Design review of a minibinder against a Gemmataceae Rrf2 family regulator

A tyrosine on a short strand was the only aromatic residue at the site examined on this Rrf2 family transcriptional regulator from Gemmataceae. Nearby lay glycine-rich loop backbone, several charged side chains and a helix with a hydrophobic face. All structures and binding changes were computed rather than measured, with each outcome reflecting how a variant's predicted interface was rated.

Target sequence: MLFSKKAEYACVAMLDLAVRHQSPQPVRLKAIADANEIPDRFLVQIMLQLKGAGLVLSTRGASGGYLLATPPDKISLASIIDVIDRTDPPPPETVSPTASILVRTIREAWGDILQAQRRILETTTLADLVRRSETVNDFAYQI

Starting binder: SRALRRALARVRRLRPDVPDAYVDEAFDEVENNFDDDDDGPEAEQYYYDLLLDFVNYLREQNA

In silico complex, binder last:
């Protein structure tokens, strides 16, 4: 299952902040939006949601902007997506004990796929992704 | 910027139902993060839309 476009933009914005975390100065949202082609309206909503969830901090003033609230190695993709795509899952259709064995078999297989997806989202941190972005750049320059 | 101040005035005129605290918080965020001293009706509409997005989020948090 795919996460929303808004959640994708949120992950990109958070990764931009994670890349800059070594030089801990606030980043204006317009700079993030322009660098990553994120629509400003989405980024506004995204960052307010992330701030409300404690994943980012904002500061005021001429040097103001946004910062990560915690180190990138403690921020998973799942934590970002859960904030942005906070939709109550539809109530599970009651798995009737009388549902056919074939229906239950397919639903269990689907559940296994979703659980595997969840595990990857929970174990992939922004620090991992920063390292991946640096490896891609190193490879490009070495060739 | 002039366009941002006109947008603020428009929000206050068209949305008197919104508490001043929410409007003020939205204004600070837009001014700090998005104001580039652009002017004109396109800039005003841009800031107006951003201000409403912030206000709507703040109202949802307090609903």
């Amino acid at each position: 299952m795919l996460f929303s476009k808004k959640a994708e933009y949120a992950c990109v914005a958070m990764l931009d902040l994670a890349v800059r975390h070594q030089s801990p100065q606030p980043v204006r949202l317009k700079a993030i939006a322009d660098a990553n082609e994120i629509p400003d309206r989405f980024l506004v909503q995204i960052m307010l949601q992330l701030k409300g969830a404690g994943l980012v901090l904002s500061t005021r003033g001429a040097s103001g902007g946004y910062l990560l609230a915690t180190p990138p190695d403690k921020i998973s993709l799942a934590s970002i997506i859960d904030v942005i795509d906070r939709t109550d899952p539809p109530p599970p259709e009651t798995v009737s004990p009388t549902a056919s064995i074939l229906v239950r078999t397919i639903r269990e297989a689907w559940g296994d796929i979703l659980q595997a997806q969840r595990r990857i989202l929970e174990t992939t941190t922004l620090a991992d992704l920063v390292r991946r972005s640096e490896t891609v750049n190193d490879f490009a320059y070495q060739i | 910027s002039r366009a941002l101040r006109r947008a603020l005035a428009r929000v206050r005129r068209l949305r008197p139902d919104v508490p001043d605290a929410y409007v003020d918080e939205a204004f600070d965020e837009v001014e700090n993060n998005f104001d580039d001293d652009d002017d004109g009706p396109e800039a005003e509409q841009y800031y107006y839309d951003l201000l409403l997005d912030f206000v709507n989020y703040l109202r949802e948090q307090n609903a």

In the starting model, the binder's second helix placed E29 and N33 against target Y66, F34 against target L29 and V44, and D28 in a salt bridge with target R60. The following loop met target R28 and K30. The third helix ran along the target helix from D40 to Q49, using binder Y46, L50, D53, F54 and Y57. Each step altered the template, meaning the best design up to that point.

1. E29→R was predicted to weaken binding. The glutamate, in the second helix, had hydrogen-bonded to target Y66 and rested against it, whereas the arginine variant could not be placed reliably. Arginine cannot accept a hydrogen bond as a carboxylate does, and its charge may have been unwelcome near target K51.

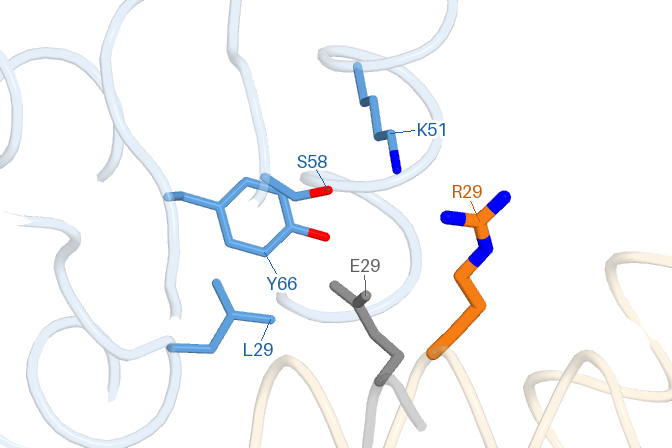
E29→R near target L29, K51, S58 and Y66, with the old side chain in gray, the new one in orange and target residues in blue. Throughout, dashed lines are the polar contacts of just the one model drawn; some don't hold up in repeat predictions, and the text doesn't count them.

2. N33→T gave a poorer predicted binder. This second-helix asparagine had hydrogen-bonded to the backbone of target L29 and lain against target L29 and Y66, while its own backbone bonded to target R28 and K30. No dependable arrangement emerged with threonine, whose shorter, branched side chain probably could not reach the same backbone partner.

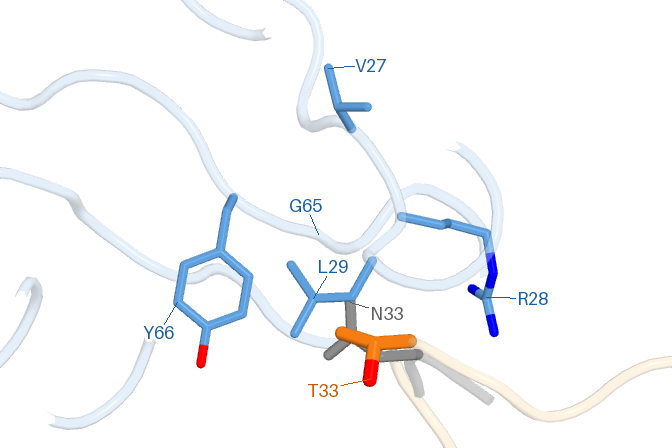
N33→T beside target R28, L29, G65 and Y66.

3. With D53→V, the modelled interface improved, and the variant became the template. The aspartate in the third helix had touched only target R41, while valine also reached target V44 and Q45. Elsewhere, binder E29 gained a hydrogen bond to target S58, and binder L50 lost contact with target V44. Despite the nearby arginine, this position seemed to reward nonpolar packing more than a negative charge.

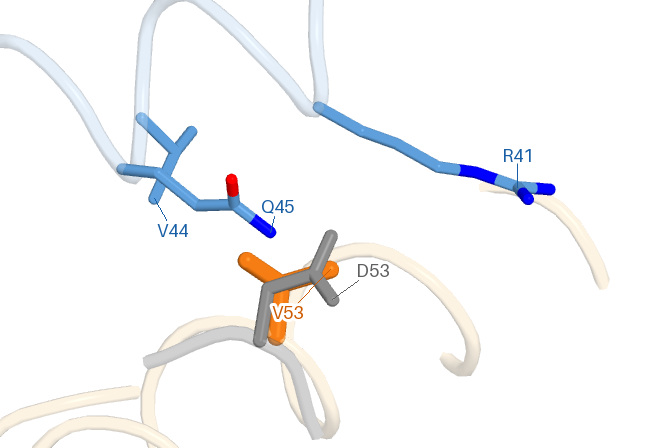
D53→V facing target R41, V44 and Q45.

4. F34→I was predicted to impair binding severely. At the end of the second helix, the phenylalanine had spanned target L29, K30, D40 and V44. The isoleucine variant had no trustworthy placement, which suggested that hydrophobicity alone could not replace the reach and flat surface of the ring.

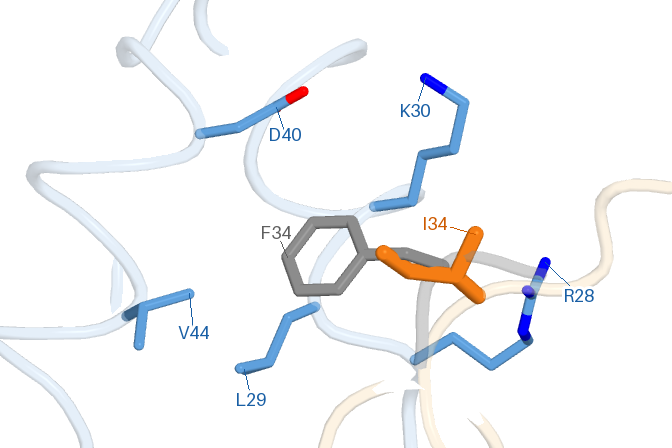
F34→I, laid onto the template's pose, with target R28, L29, K30, D40 and V44.

5. N33→L made a far poorer predicted binder, and its position on the target was uncertain. Leucine is close to asparagine in size, but its side chain cannot hydrogen-bond to the backbone of target L29. Covering that polar group without supplying a partner was a plausible cost.

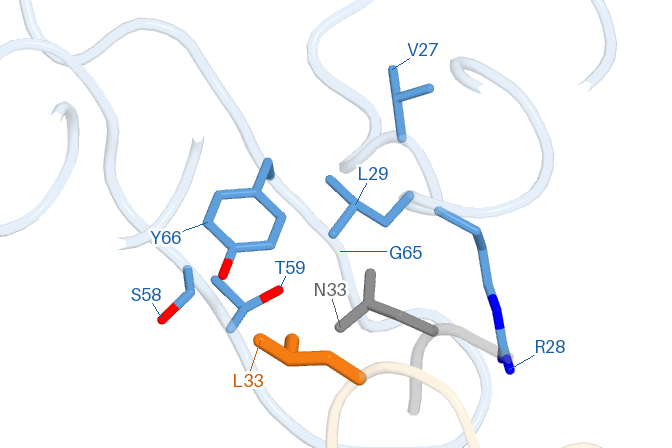
N33→L among target R28, L29, S58, T59 and Y66.

6. On L50→N, the modelled interface deteriorated sharply. The third-helix leucine had leaned on target D40 and R41, and the variant gave no reliable contacts to compare. Although both partners are charged, their side chains also contain nonpolar carbon, which leucine probably covered better than a small amide could.

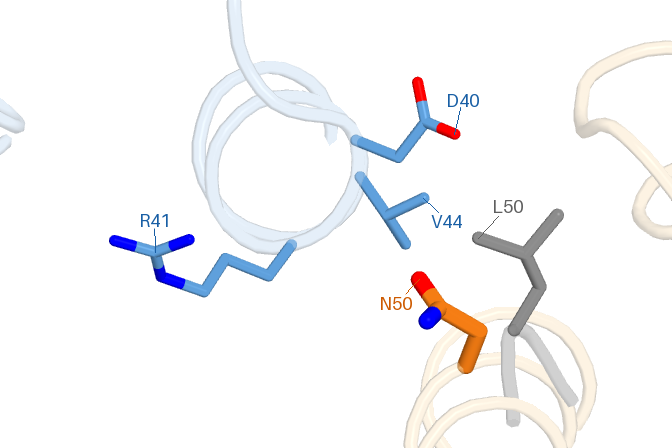
L50→N opposite target D40, R41 and V44.

7. L8→A was predicted to strengthen binding and was carried forward. The position lay in the first helix, where neither leucine nor alanine kept any consistent contact with the target. An effect on the binder's own helix packing was possible, but the contacts did not explain the result.

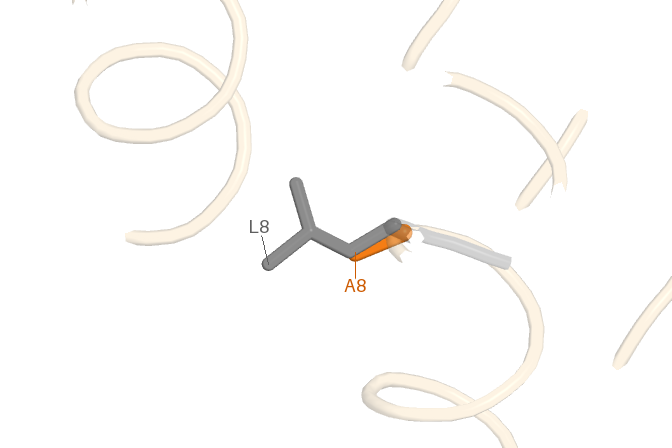
L8→A in the binder, with no target residue close enough to be drawn.

8. F54→V produced a better predicted binder, which became the template. Phenylalanine in the third helix had touched target V44 and L48, and valine kept only the latter. Meanwhile, binder E29 settled against target Y66 and binder Y57 against target Q49, restoring contacts seen in the starting model. The smaller side chain may have let its neighbours seat more closely.

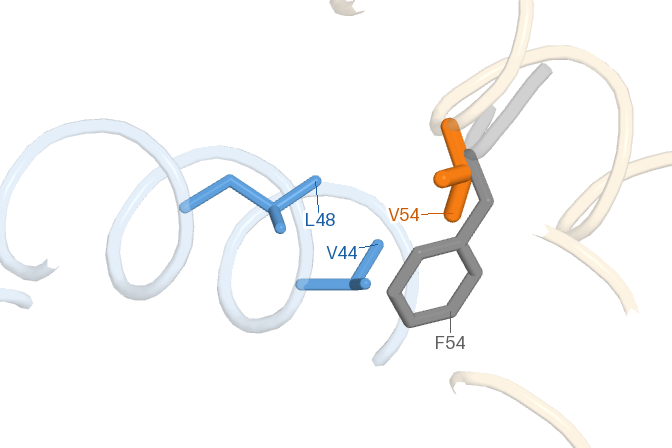
F54→V next to target V44 and L48.

9. E29→K/D35→A was predicted to weaken binding greatly. Lysine gave up the hydrogen bond and packing with target Y66, lying instead on target L48 and near the like charge of target K51. Alanine in the loop kept the backbone bond to target R28, but binder N33 and D36 lost their links to that arginine, and binder Y57 left target Q49. Charge repulsion was a likely contributor, although neither change was tested alone.

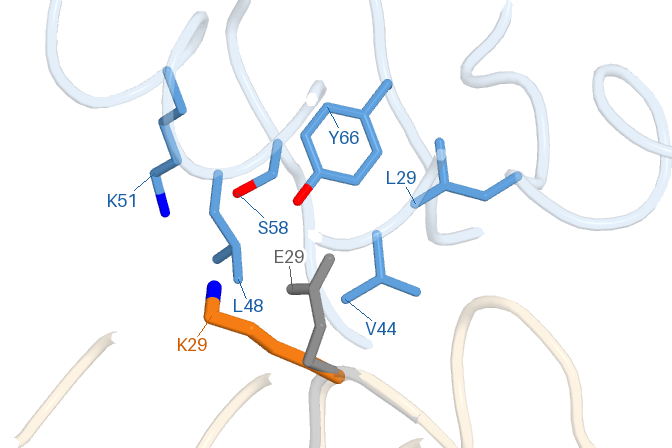
E29→K with target L48, K51, S58 and Y66.

10. After F34→S, the modelled interface deteriorated badly. Serine made a backbone hydrogen bond to target R28 but retained none of the ring's packing on target L29, K30, D40 and V44. Binder N32 and N33 lost their own bonds to target R28, and binder E29 moved from packing on target Y66 to target L48. Together with the isoleucine result, this pointed to the ring as an anchor for the second helix.

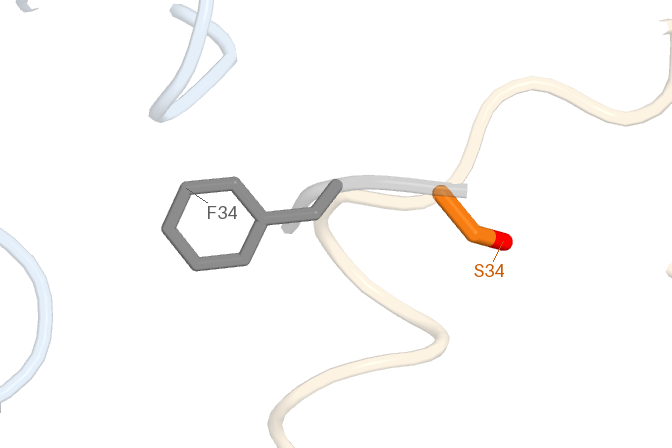
F34→S, with the old binder laid onto the new pose and no target residue near enough to be drawn.

11. L50→Y was a much poorer predicted binder. Leucine's fit against target D40 and R41 gave way to a complex that could not be modelled with confidence. Since asparagine had also fared badly, the position appeared to need both moderate size and nonpolar character, with tyrosine perhaps too bulky.

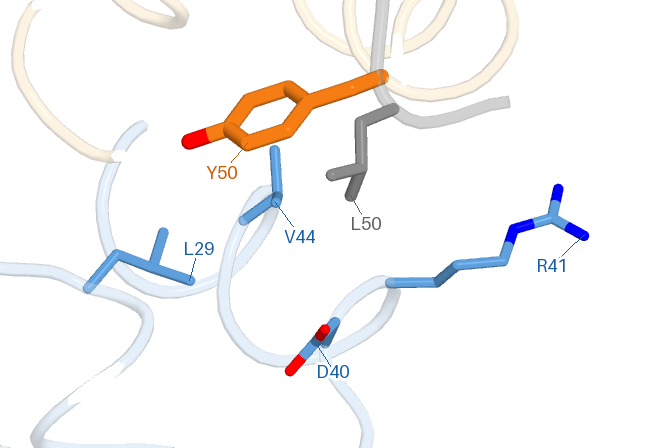
L50→Y alongside target L29, D40, R41 and V44.

12. N32→Y/D36→W was predicted to impair binding heavily. Tyrosine in the second helix kept the backbone bond to target R28 and the contact with target R60, and also touched target G61. Tryptophan in the loop still lay on target K30 but could not form the aspartate's salt bridge to target R28, and binder N33 lost its bond to that arginine too. The added bulk apparently did not repay these polar losses, though the two changes were not separated.

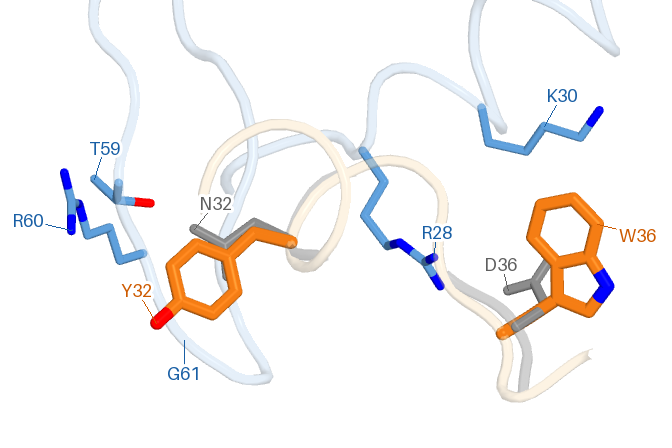
N32→Y/D36→W with target R28, K30, T59, R60 and G61.

13. With E29→I/V53→Q, the modelled interface deteriorated. Isoleucine lost the hydrogen bond and packing with target Y66 and only grazed target V44 and L48. Glutamine stayed on target R41 and V44 but no longer met target Q45. Either loss could have accounted for the outcome.

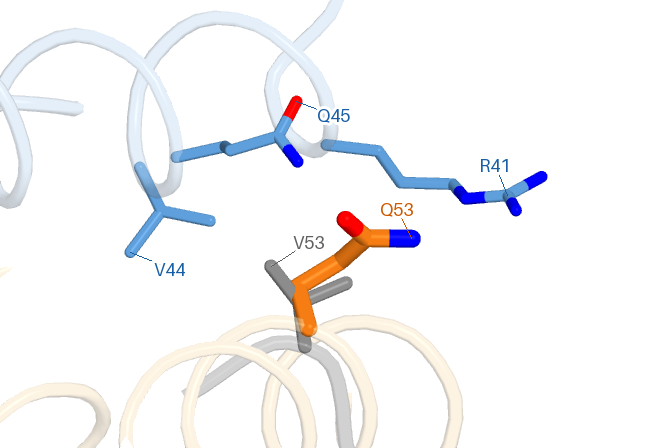
V53→Q beside target R41, V44 and Q45.

14. N32→T/Y57→E was predicted to improve binding, and both changes entered the template. Threonine preserved the contacts with target R28 and R60, added packing on target G64 and hydrogen-bonded to the backbone of target G61. In the third helix, glutamate remained against target L48 and Q49, trading tyrosine's bond to the L48 backbone for one to Q49. Binder Q61 took over that backbone bond, and binder V54 reached target V44. Both new side chains seemed suited to their polar partners, but neither could be credited alone.

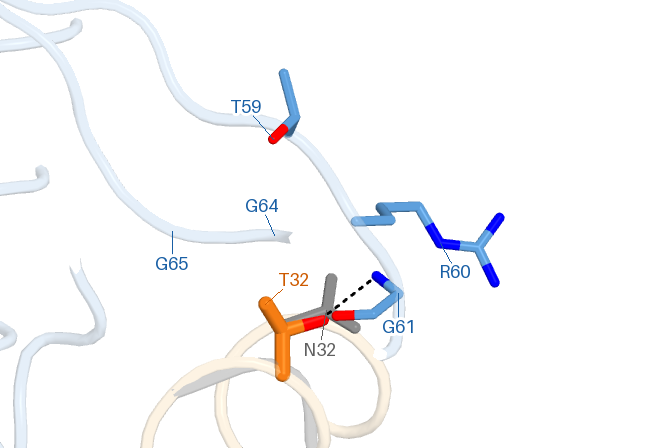
N32→T near target T59, R60, G61, G64 and G65.

15. N33→H gave a poorer predicted binder. Histidine kept the hydrogen bonds to the backbones of target L29 and K30 and extended the packing from target L29 and Y66 to G65. However, its backbone bond to target R28 disappeared, as did the salt bridge from binder D36 to that arginine. The larger ring may have satisfied the local hydrogen bonding while displacing the adjoining loop.

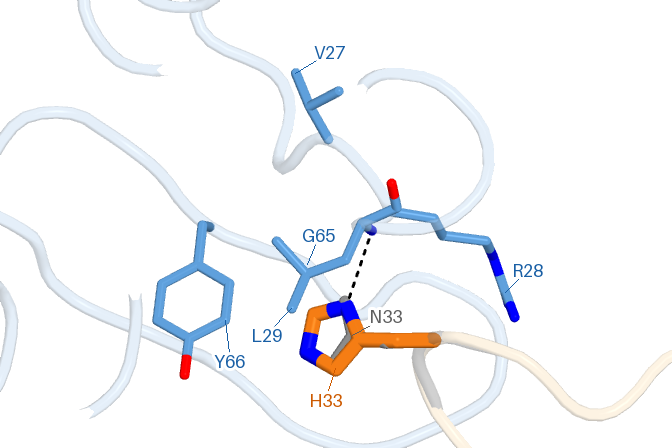
N33→H with target V27, R28, L29, G65 and Y66.

16. N33→L, repeated on the current template, was predicted to weaken binding drastically. Leucine still rested on target L29 and Y66, but the hydrogen bonds to target R28, L29 and K30 were gone. Binder T32 lost its bond to target G61, binder D36 its salt bridge to target R28, and binder E29 its packing on target Y66. A new salt bridge from binder E29 to target K51 did not compensate. The asparagine thus appeared to organise a wider polar network.

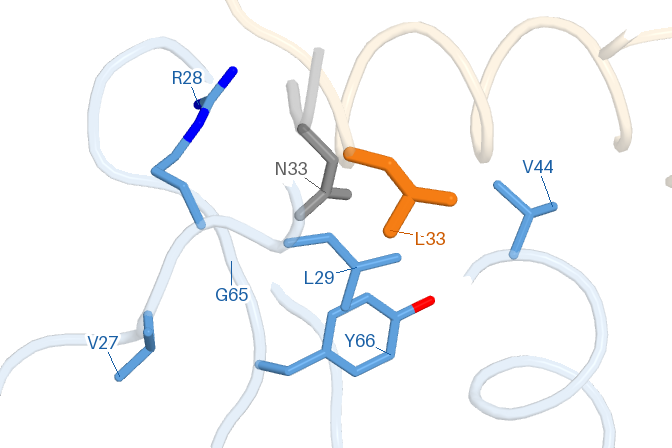
N33→L beside target R28, L29, V44, G65 and Y66.

17. V54→F, a return to the starting residue, was predicted to impair binding. Both side chains touched target V44 and L48, and binder E29 even gained a salt bridge to target K51 and a hydrogen bond to target S58. The contacts therefore did not explain the outcome, but it agreed with step 8 in favoring valine.

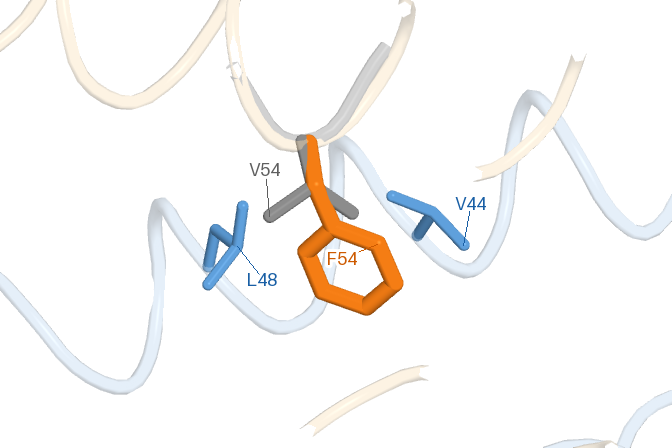
V54→F facing target V44 and L48.

18. The modelled interface deteriorated with E29→F/E57→N. Phenylalanine spread over target L29, V44, L48 and Y66 but could not keep the hydrogen bond to the tyrosine. Asparagine touched target Q45 and L48 and lost the link to target Q49. Binder N33 also lost its bond to target R28, while binder V53 and V54 came away from target Q45 and V44, respectively. Broader packing at one position evidently did not offset the combined losses.

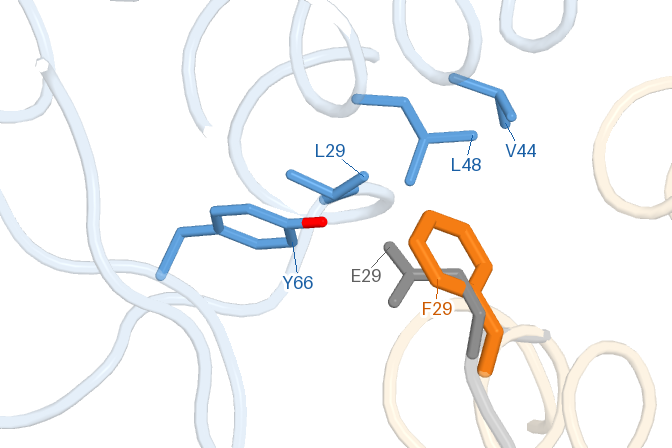
E29→F among target L29, V44, L48 and Y66.

19. E29→R/L50→K was a far poorer predicted binder, and the template stood. The glutamate had bonded to target Y66 and the leucine had covered target D40 and R41, but the variant's docking was too uncertain to interpret. Arginine had already been unfavorable alone on an earlier template, and lysine may have added repulsion from target R41.

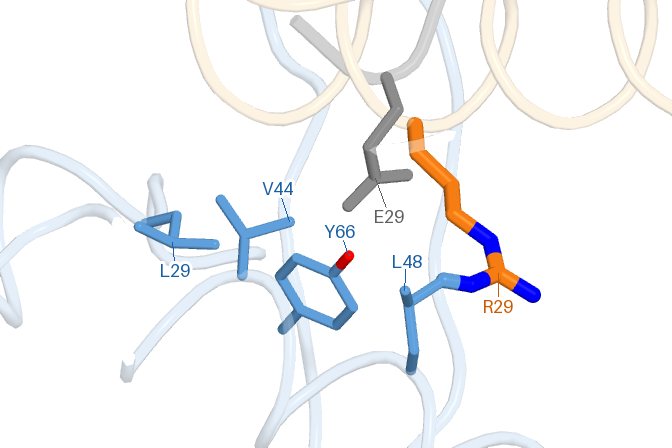
E29→R with target L29, V44, L48 and Y66.

The best design overall was the template from step 14, carrying L8→A/N32→T/D53→V/F54→V/Y57→E. It was a far better predicted binder than the start, and its interface was modelled with confidence.

Final binder: SRALRRAAARVRRLRPDVPDAYVDEAFDEVETNFDDDDDGPEAEQYYYDLLLVVVNELREQNA

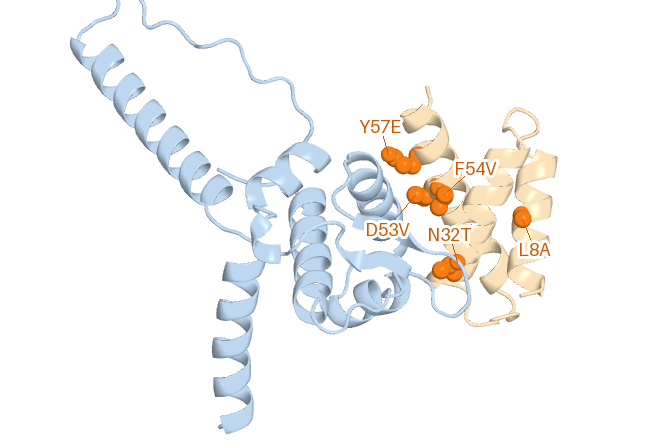
The whole final complex, with the target in pale blue, the binder in pale orange and the side chains that differ from the start as orange spheres.

In the binder's second helix, the predictions favored precise polar contacts beside an aromatic anchor. Position 33 did best as asparagine, bonded to the backbone of target L29, and position 34 as phenylalanine, spanning target L29, K30, D40 and V44. Glutamate at 29 partnered target Y66, and every variant replacing it ranked lower, though most carried a second change. Threonine at 32 fitted the target's glycine-rich loop, while binder D28 and D36 paired with target R60 and R28, respectively.

Along the third helix, the predictions favored compact aliphatic side chains: leucine at 50 and valine at 53 and 54, covering the target helix from D40 to L48. Polar contacts bordered them, from binder Y46 to target D40, binder D49 to target R41, binder E57 to target Q49 and binder Q61 to the backbone of target L48. Support for binder T32 and E57 came only as a pair, and alanine at 8 was preferred without an evident contact.

The predictions disfavored positive charge at binder position 29, threonine, histidine and especially leucine at 33, loss of the ring at 34, polar or bulky residues at 50, aspartate at 53 and phenylalanine at 54. Variants that lost bonds to target R28 also consistently ranked lower, so the predictions favored keeping that arginine engaged by both the binder's backbone and an acidic side chain.